# Designing a minibinder for a putative pre-16S rRNA nuclease

The starting design is a 73-residue minibinder with no reliably predicted position on its target, a putative pre-16S rRNA nuclease from Pseudomonadota (possibly just one domain of it).

Starting design: QLIPIPLPNGLFVKDKNGIQWPIKPEPGEVKYDEKTDEYYVSEDSPIMKRAKELAKKGYKVLIDVDSDTVEIQ

Target: MPEALPKNIITLLGFDFGLKKIGVAVGKTVTGIASPLQRLDARDGAPQWGSIQQLIAEWQPQLLVVGYPLHMDGSEQEITKAAKRFGNRLAGRFQLPVVWVDERLSSYEAEQYLFGSKKNAQNDKLNLDSISAKLIIEQWLNEYLK

The two are predicted to dock like this:
Amino acid sequence: MPEALPKNIITLLGFDFGLKKIGVAVGKTVTGIASPLQRLDARDGAPQWGSIQQLIAEWQPQLLVVGYPLHMDGSEQEITKAAKRFGNRLAGRFQLPVVWVDERLSSYEAEQYLFGSKKNAQNDKLNLDSISAKLIIEQWLNEYLK
Amino acid sequence: QLIPIPLPNGLFVKDKNGIQWPIKPEPGEVKYDEKTDEYYVSEDSPIMKRAKELAKKGYKVLIDVDSDTVEIQ
């Protein structure tokens, strides 16, 4: 039988799915704040499941949050189906609930976050995906905790 | 007929907050095809029967078929 989402979810993991790279972040309901983690490599959408298993063992999240990539007009991108599949695979493999969050604003904010933090950044792209994952978690928390 | 359920893309219950909760298959119920790297269940399998029972109780039950989500009635 399905369970209701606990009112006191404590820890979330968030993912910004990509075919080659997956941004990762961890969030806490207590603070409403998420922190970017080291991104993961993927091969044509096939993530490093062992690395994800380690993250889940370390953080013991109660909810997984996955970005839902859309064009700015709301239409689905080529990658949208793969992101949906990725979230479903996470849920089944780790027996955890999953939710998707619209990525349209968070990806833009992640670029502004990096640009604003480093005035002459030479290759600050390393954390862009994980900053997107951070913002995806915080976006969901802001809506959920209202 | 066999229904492809690539784990973890199998069967879910969606709650009012949009969260999808996985429905766990019983041991031995899921079959693996090495050629497609996908998992399958029979349409008459116990997990499909449980999914239909949950749908009758008013739960929104979803199956992910070939990366499309289909609601079970």

All structures and outcomes here reflect a model's prediction of the interface, and none is a laboratory measurement. Each mutant is built from and compared with the incumbent, the best design so far. Substitutions are always in the binder.

## F12L and S67R

Neither the binder's strand residue Phe12 nor its loop residue Ser67 has dependable contacts yet. What do leucine and arginine do?

Result: Computed binding goes down. The mutant also lacks a settled position, so contacts cannot explain the loss.

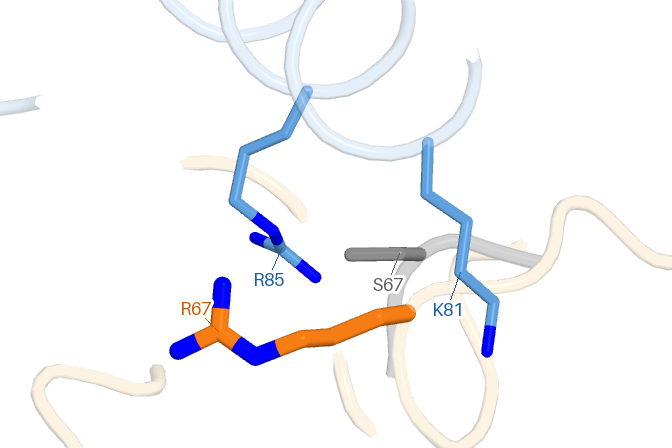
S67R near target Lys81 and Arg85, with the old side chain gray, the new one orange and target residues blue. Dashes in these pictures mark polar contacts in a single prediction; only those that persist from model to model count as bonds in the text.

## L7E and G10Q

Binder loop residues Leu7 and Gly10 likewise have no established partners. How does a more polar loop fare?

Result: The predicted gain is large, and this mutant becomes the incumbent. The binder now docks, with Glu7 forming salt bridges to target Arg89 and Arg93, and Gln10 hydrogen-bonding to the backbone of target Asn88. An acid plausibly suits this positively charged helix, though the two substitutions share the credit.

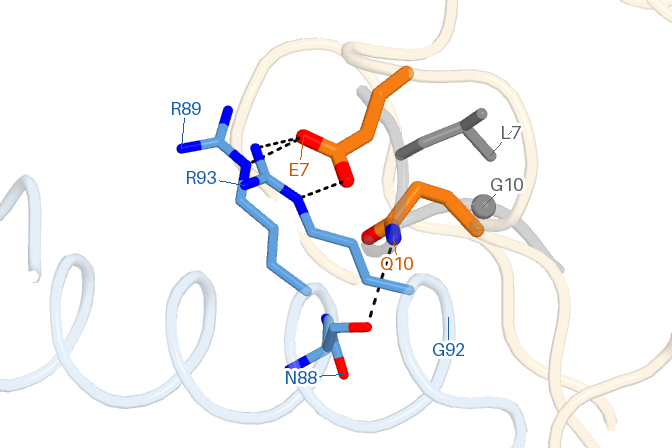
L7E and G10Q with target Asn88, Arg89, Gly92 and Arg93.

## N17V and W21V

The binder's loop residue Asn17 makes no lasting contact, while its strand residue Trp21 rests against target Pro2 and Pro97. What if both become valine?

Result: Predicted affinity is far lower, and the docking becomes uncertain. Losing the ring between the prolines is a likely cause, but N17V may contribute.

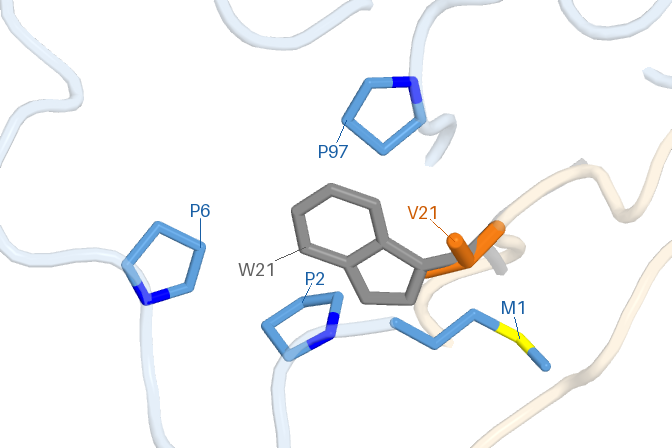
W21V laid onto the incumbent's pose, with target Met1, Pro2, Pro6 and Pro97.

## W21Y

What happens when tyrosine replaces binder Trp21 against those target prolines?

Result: Computed binding holds steady, and Trp21 stays. Tyrosine keeps both contacts and also reaches target Leu5 and Pro6. Aromatic faces stack well on proline, which may explain why either ring serves.

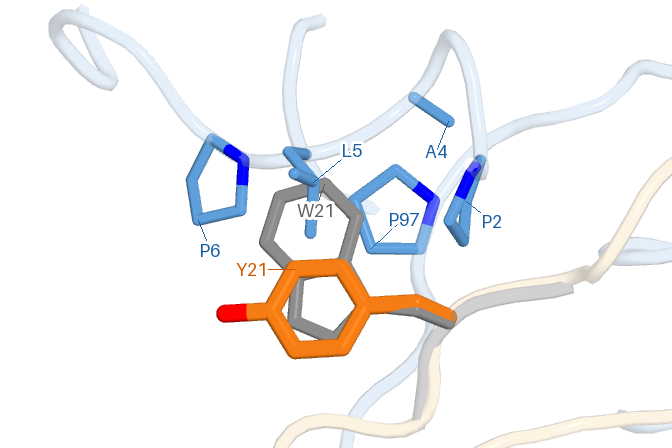
W21Y with target Pro2, Leu5, Pro6 and Pro97.

## Q20M

Binder Gln20 hydrogen-bonds to target Asn88 and pairs its strand backbone with target Val98. How does methionine compare?

Result: Predicted affinity is about the same, so Gln20 remains. Methionine preserves the backbone bond and lies against target Asn88, Val98 and Trp100, while binder Tyr59 meets target Pro2. Nonpolar contact may offset the lost side-chain bond.

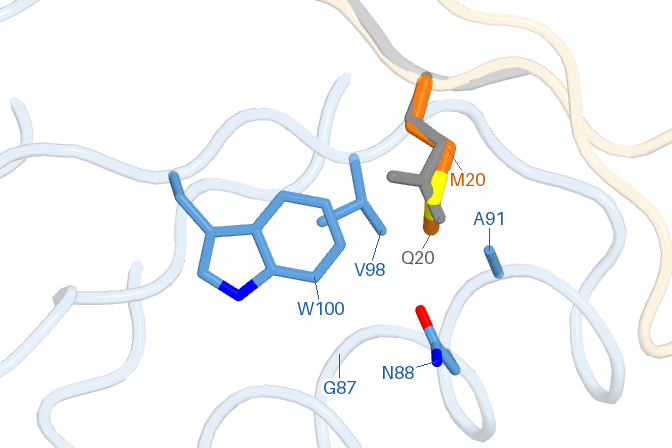
Q20M with target Asn88, Val98 and Trp100.

## E7Y and F12L

Binder Glu7 pairs with target Arg89 and Arg93, and binder Phe12 covers target Asn88 and Ala91. What follows from tyrosine at 7 and leucine at 12?

Result: Computed binding goes down sharply, leaving no dependable docking. A charge and a ring disappear together, and either could be responsible.

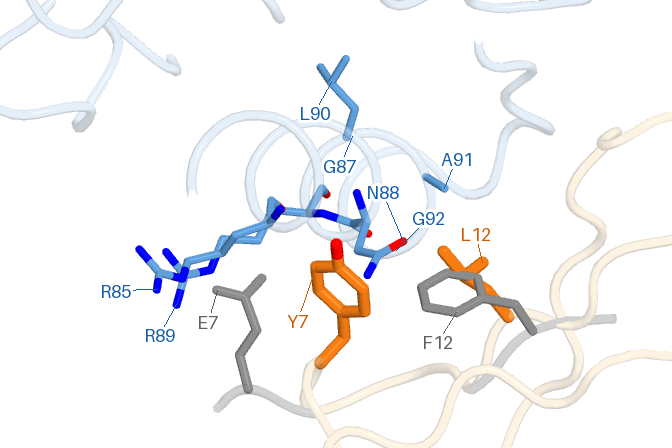
E7Y and F12L laid onto the incumbent's pose, with target Asn88, Arg89 and Ala91.

## W21L

Binder Trp21 touches target Pro2 and Pro97. What does leucine do there?

Result: There is a large predicted loss, and the model cannot place the binder reliably. Since tyrosine is tolerated, the site seems to need a broad aromatic face beyond simple hydrophobicity.

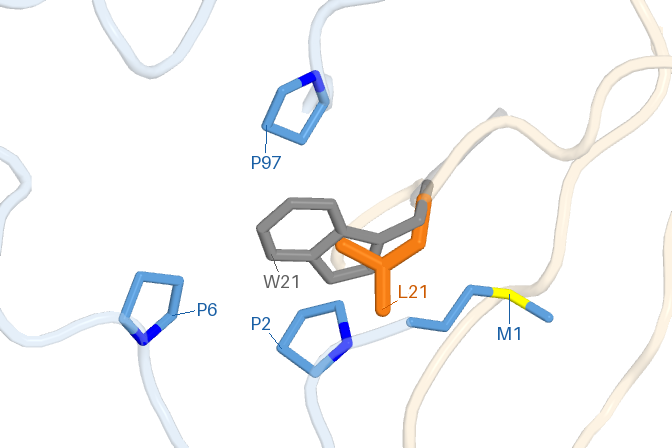
W21L laid onto the incumbent's pose, with target Pro2 and Pro97.

## K24R

In a binder loop, Lys24 leans against target Gln95. How does arginine fare?

Result: Computed binding is essentially unchanged, and Lys24 is kept. Arginine adds a hydrogen bond to target Gln95, perhaps worth little because water competes for such bonds.

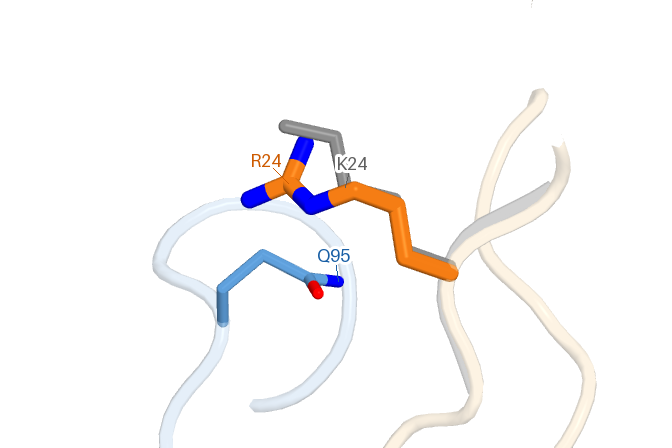
K24R beside target Gln95.

## F12I and I23L

Binder Phe12 sits on target Asn88 and Ala91, whereas binder loop residue Ile23 has no regular partner. What do isoleucine and leucine, respectively, bring?

Result: Predicted affinity is much lower, with no settled binding mode. Isoleucine may cover the helix less well than a flat ring, although I23L could also disturb the binder.

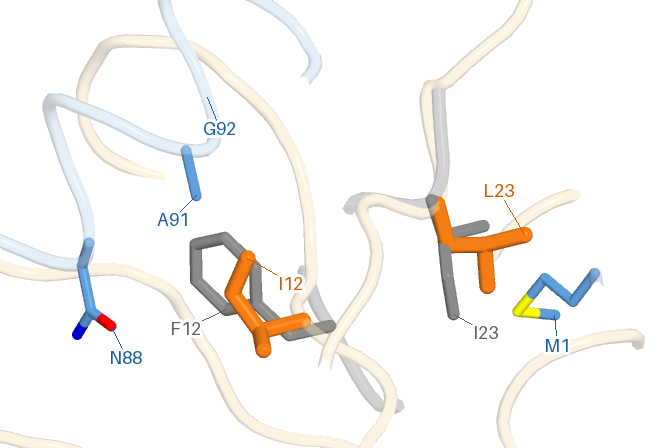
F12I and I23L laid onto the incumbent's pose, with target Met1, Asn88 and Ala91.

## F12M and P22V

Alongside binder Phe12 on target Asn88 and Ala91, the binder's strand residue Pro22 nestles against target Ala91, Gln95 and Leu96. What if they become methionine and valine?

Result: The predicted loss is large, and the docking is again unresolved. Two rigid rings around target Ala91 are gone, and their effects cannot be separated.

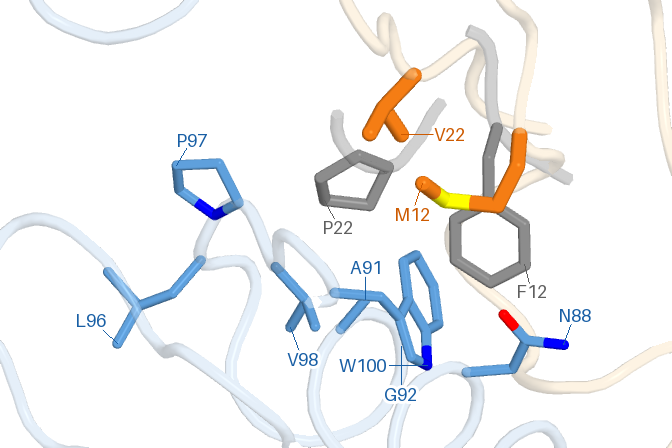
P22V and F12M with target Asn88, Ala91 and Leu96.

## I19M and Y59K

The binder's strand residue Ile19 contacts target Leu63, Pro97, Val99 and Trp140, while its loop residue Tyr59 has no consistent contact. How do methionine at 19 and lysine at 59 perform?

Result: Computed binding goes down steeply, and no reliable placement emerges. Flexible methionine may fit this hydrophobic patch poorly, but Y59K could matter too.

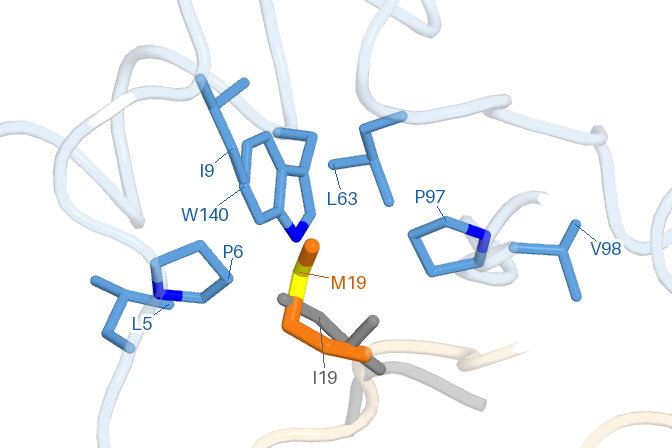
I19M laid onto the incumbent's pose, with target Leu63, Pro97 and Trp140.

## L54Y

From the binder's helix, Leu54 touches target Met1. What does tyrosine change?

Result: Predicted affinity is higher, making this mutant the incumbent. Tyr54 rests on target Pro2 instead, probably another favorable pairing of aromatic ring and proline.

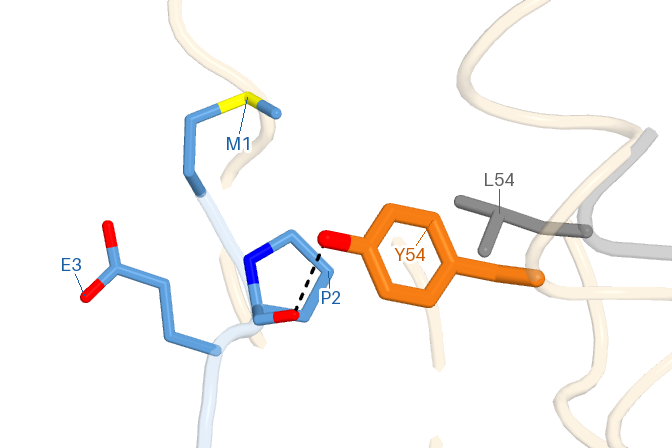
L54Y with target Met1, Pro2 and Glu3.

## E7Y and Q20M

Binder Glu7 now touches target Arg89 and forms a salt bridge with Arg93. Binder Gln20 bonds to target Asn88 and Val98 and touches Trp100. What happens with tyrosine and methionine together?

Result: A large predicted loss follows, with no trustworthy docking. Q20M alone is neutral in the previous incumbent, so losing the acid at 7 is the likelier cause.

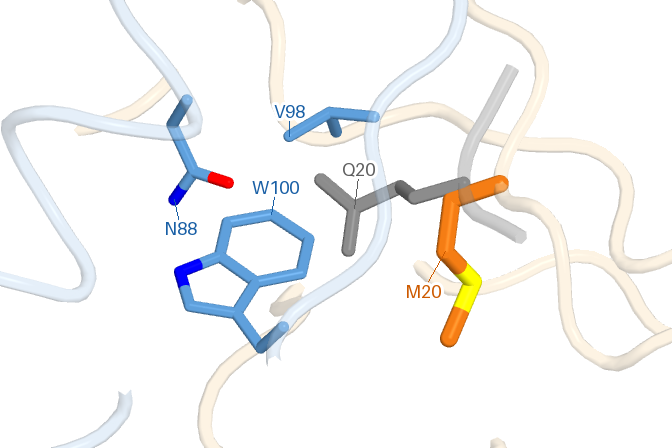
Q20M with target Asn88, Val98 and Trp100.

## K14R and T69E

On separate binder strands, Lys14 makes no persistent contact and Thr69 hydrogen-bonds to target Asn88. What do arginine and glutamate do?

Result: Computed binding stays level, and neither substitution is kept. Arg14 grazes target Trp100, and Glu69 has no stable partner. Binder Asp68 gains a salt bridge to target Lys81, and binder Ile19 reaches target Leu5, possibly compensating for the lost bond.

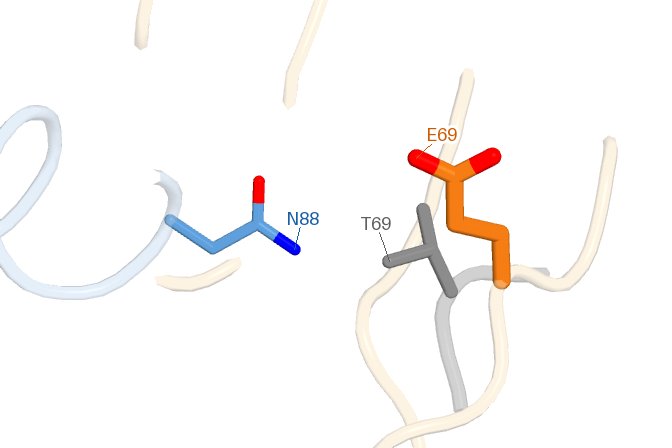
T69E near target Asn88.

## F12K

Binder Phe12 lies over target Asn88 and Ala91. How does lysine compare?

Result: Predicted affinity is far lower. Lys12 hydrogen-bonds to target Asn88, but the binder shifts. Its Glu7 loses the salt bridge to target Arg93 and its Gln10 leaves Asn88, despite new contacts from binder Ile19 and Tyr54. This lone substitution suggests that the ring helps seat the binder, consistent with the losses in every mutant replacing it.

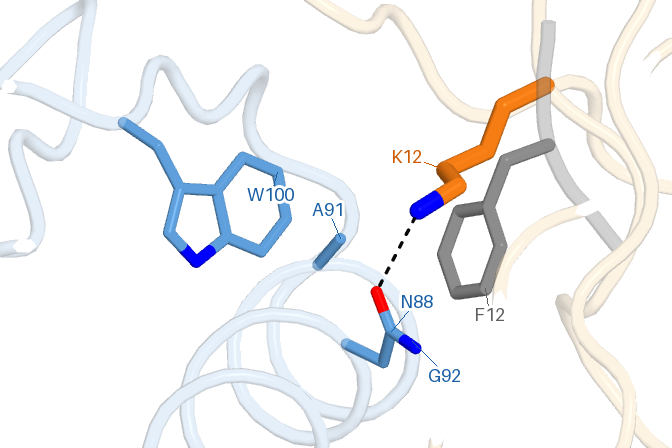
F12K with target Asn88, Ala91, Gly92 and Trp100.

## Q10S and Y54W

Binder Gln10 bonds to the backbone of target Asn88, and binder Tyr54 rests on target Pro2. What comes of serine and tryptophan?

Result: Computed binding goes up, and both substitutions are kept. Ser10 makes no lasting contact, while Trp54 spans target Met1 and Pro2. Binder Ile19 reaches target Leu5, and binder Asp66 gains a salt bridge to target Arg89. The larger ring may help, but neither substitution is tested alone.

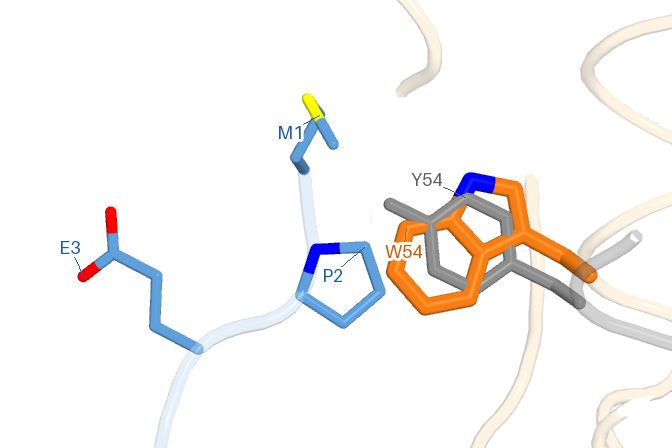
Y54W with target Met1, Pro2 and Glu3.

## What this target wants from a binder

The last mutant is the best overall. It carries L7E, G10S and L54W relative to the start, with far higher predicted affinity and a confidently modelled interface.

Final design: QLIPIPEPNSLFVKDKNGIQWPIKPEPGEVKYDEKTDEYYVSEDSPIMKRAKEWAKKGYKVLIDVDSDTVEIQ

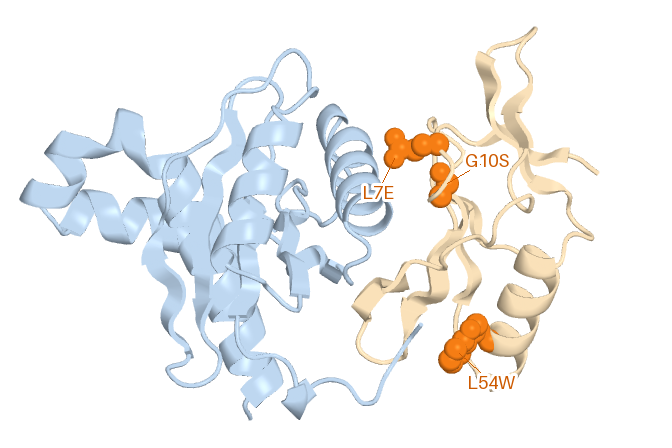
The final complex, with the target pale blue, the binder pale orange and side chains that differ from the start as orange spheres.

The predictions favor acids facing the target's arginine-rich helix. Binder Glu7 pairs with target Arg89 and Arg93, and binder Asp66, never varied, with Arg85 and Arg89. They also favor aromatic rings: phenylalanine at binder position 12 over target Asn88 and Ala91, and tryptophan or tyrosine at binder positions 21 and 54 around target Pro2.

Binder position 20 pairs its backbone with target Val98 and accepts glutamine or methionine. Its hydrophobic neighbors Ile19 and Pro22 seem worth keeping, though each is changed only alongside another residue. The hydrogen bonds from binder positions 10, 24 and 69 appear optional.

The predictions disfavor removing the acid at 7, replacing the rings at 12 or 21 with nonaromatic side chains, and trading close nonpolar contact at 12 for a hydrogen bond.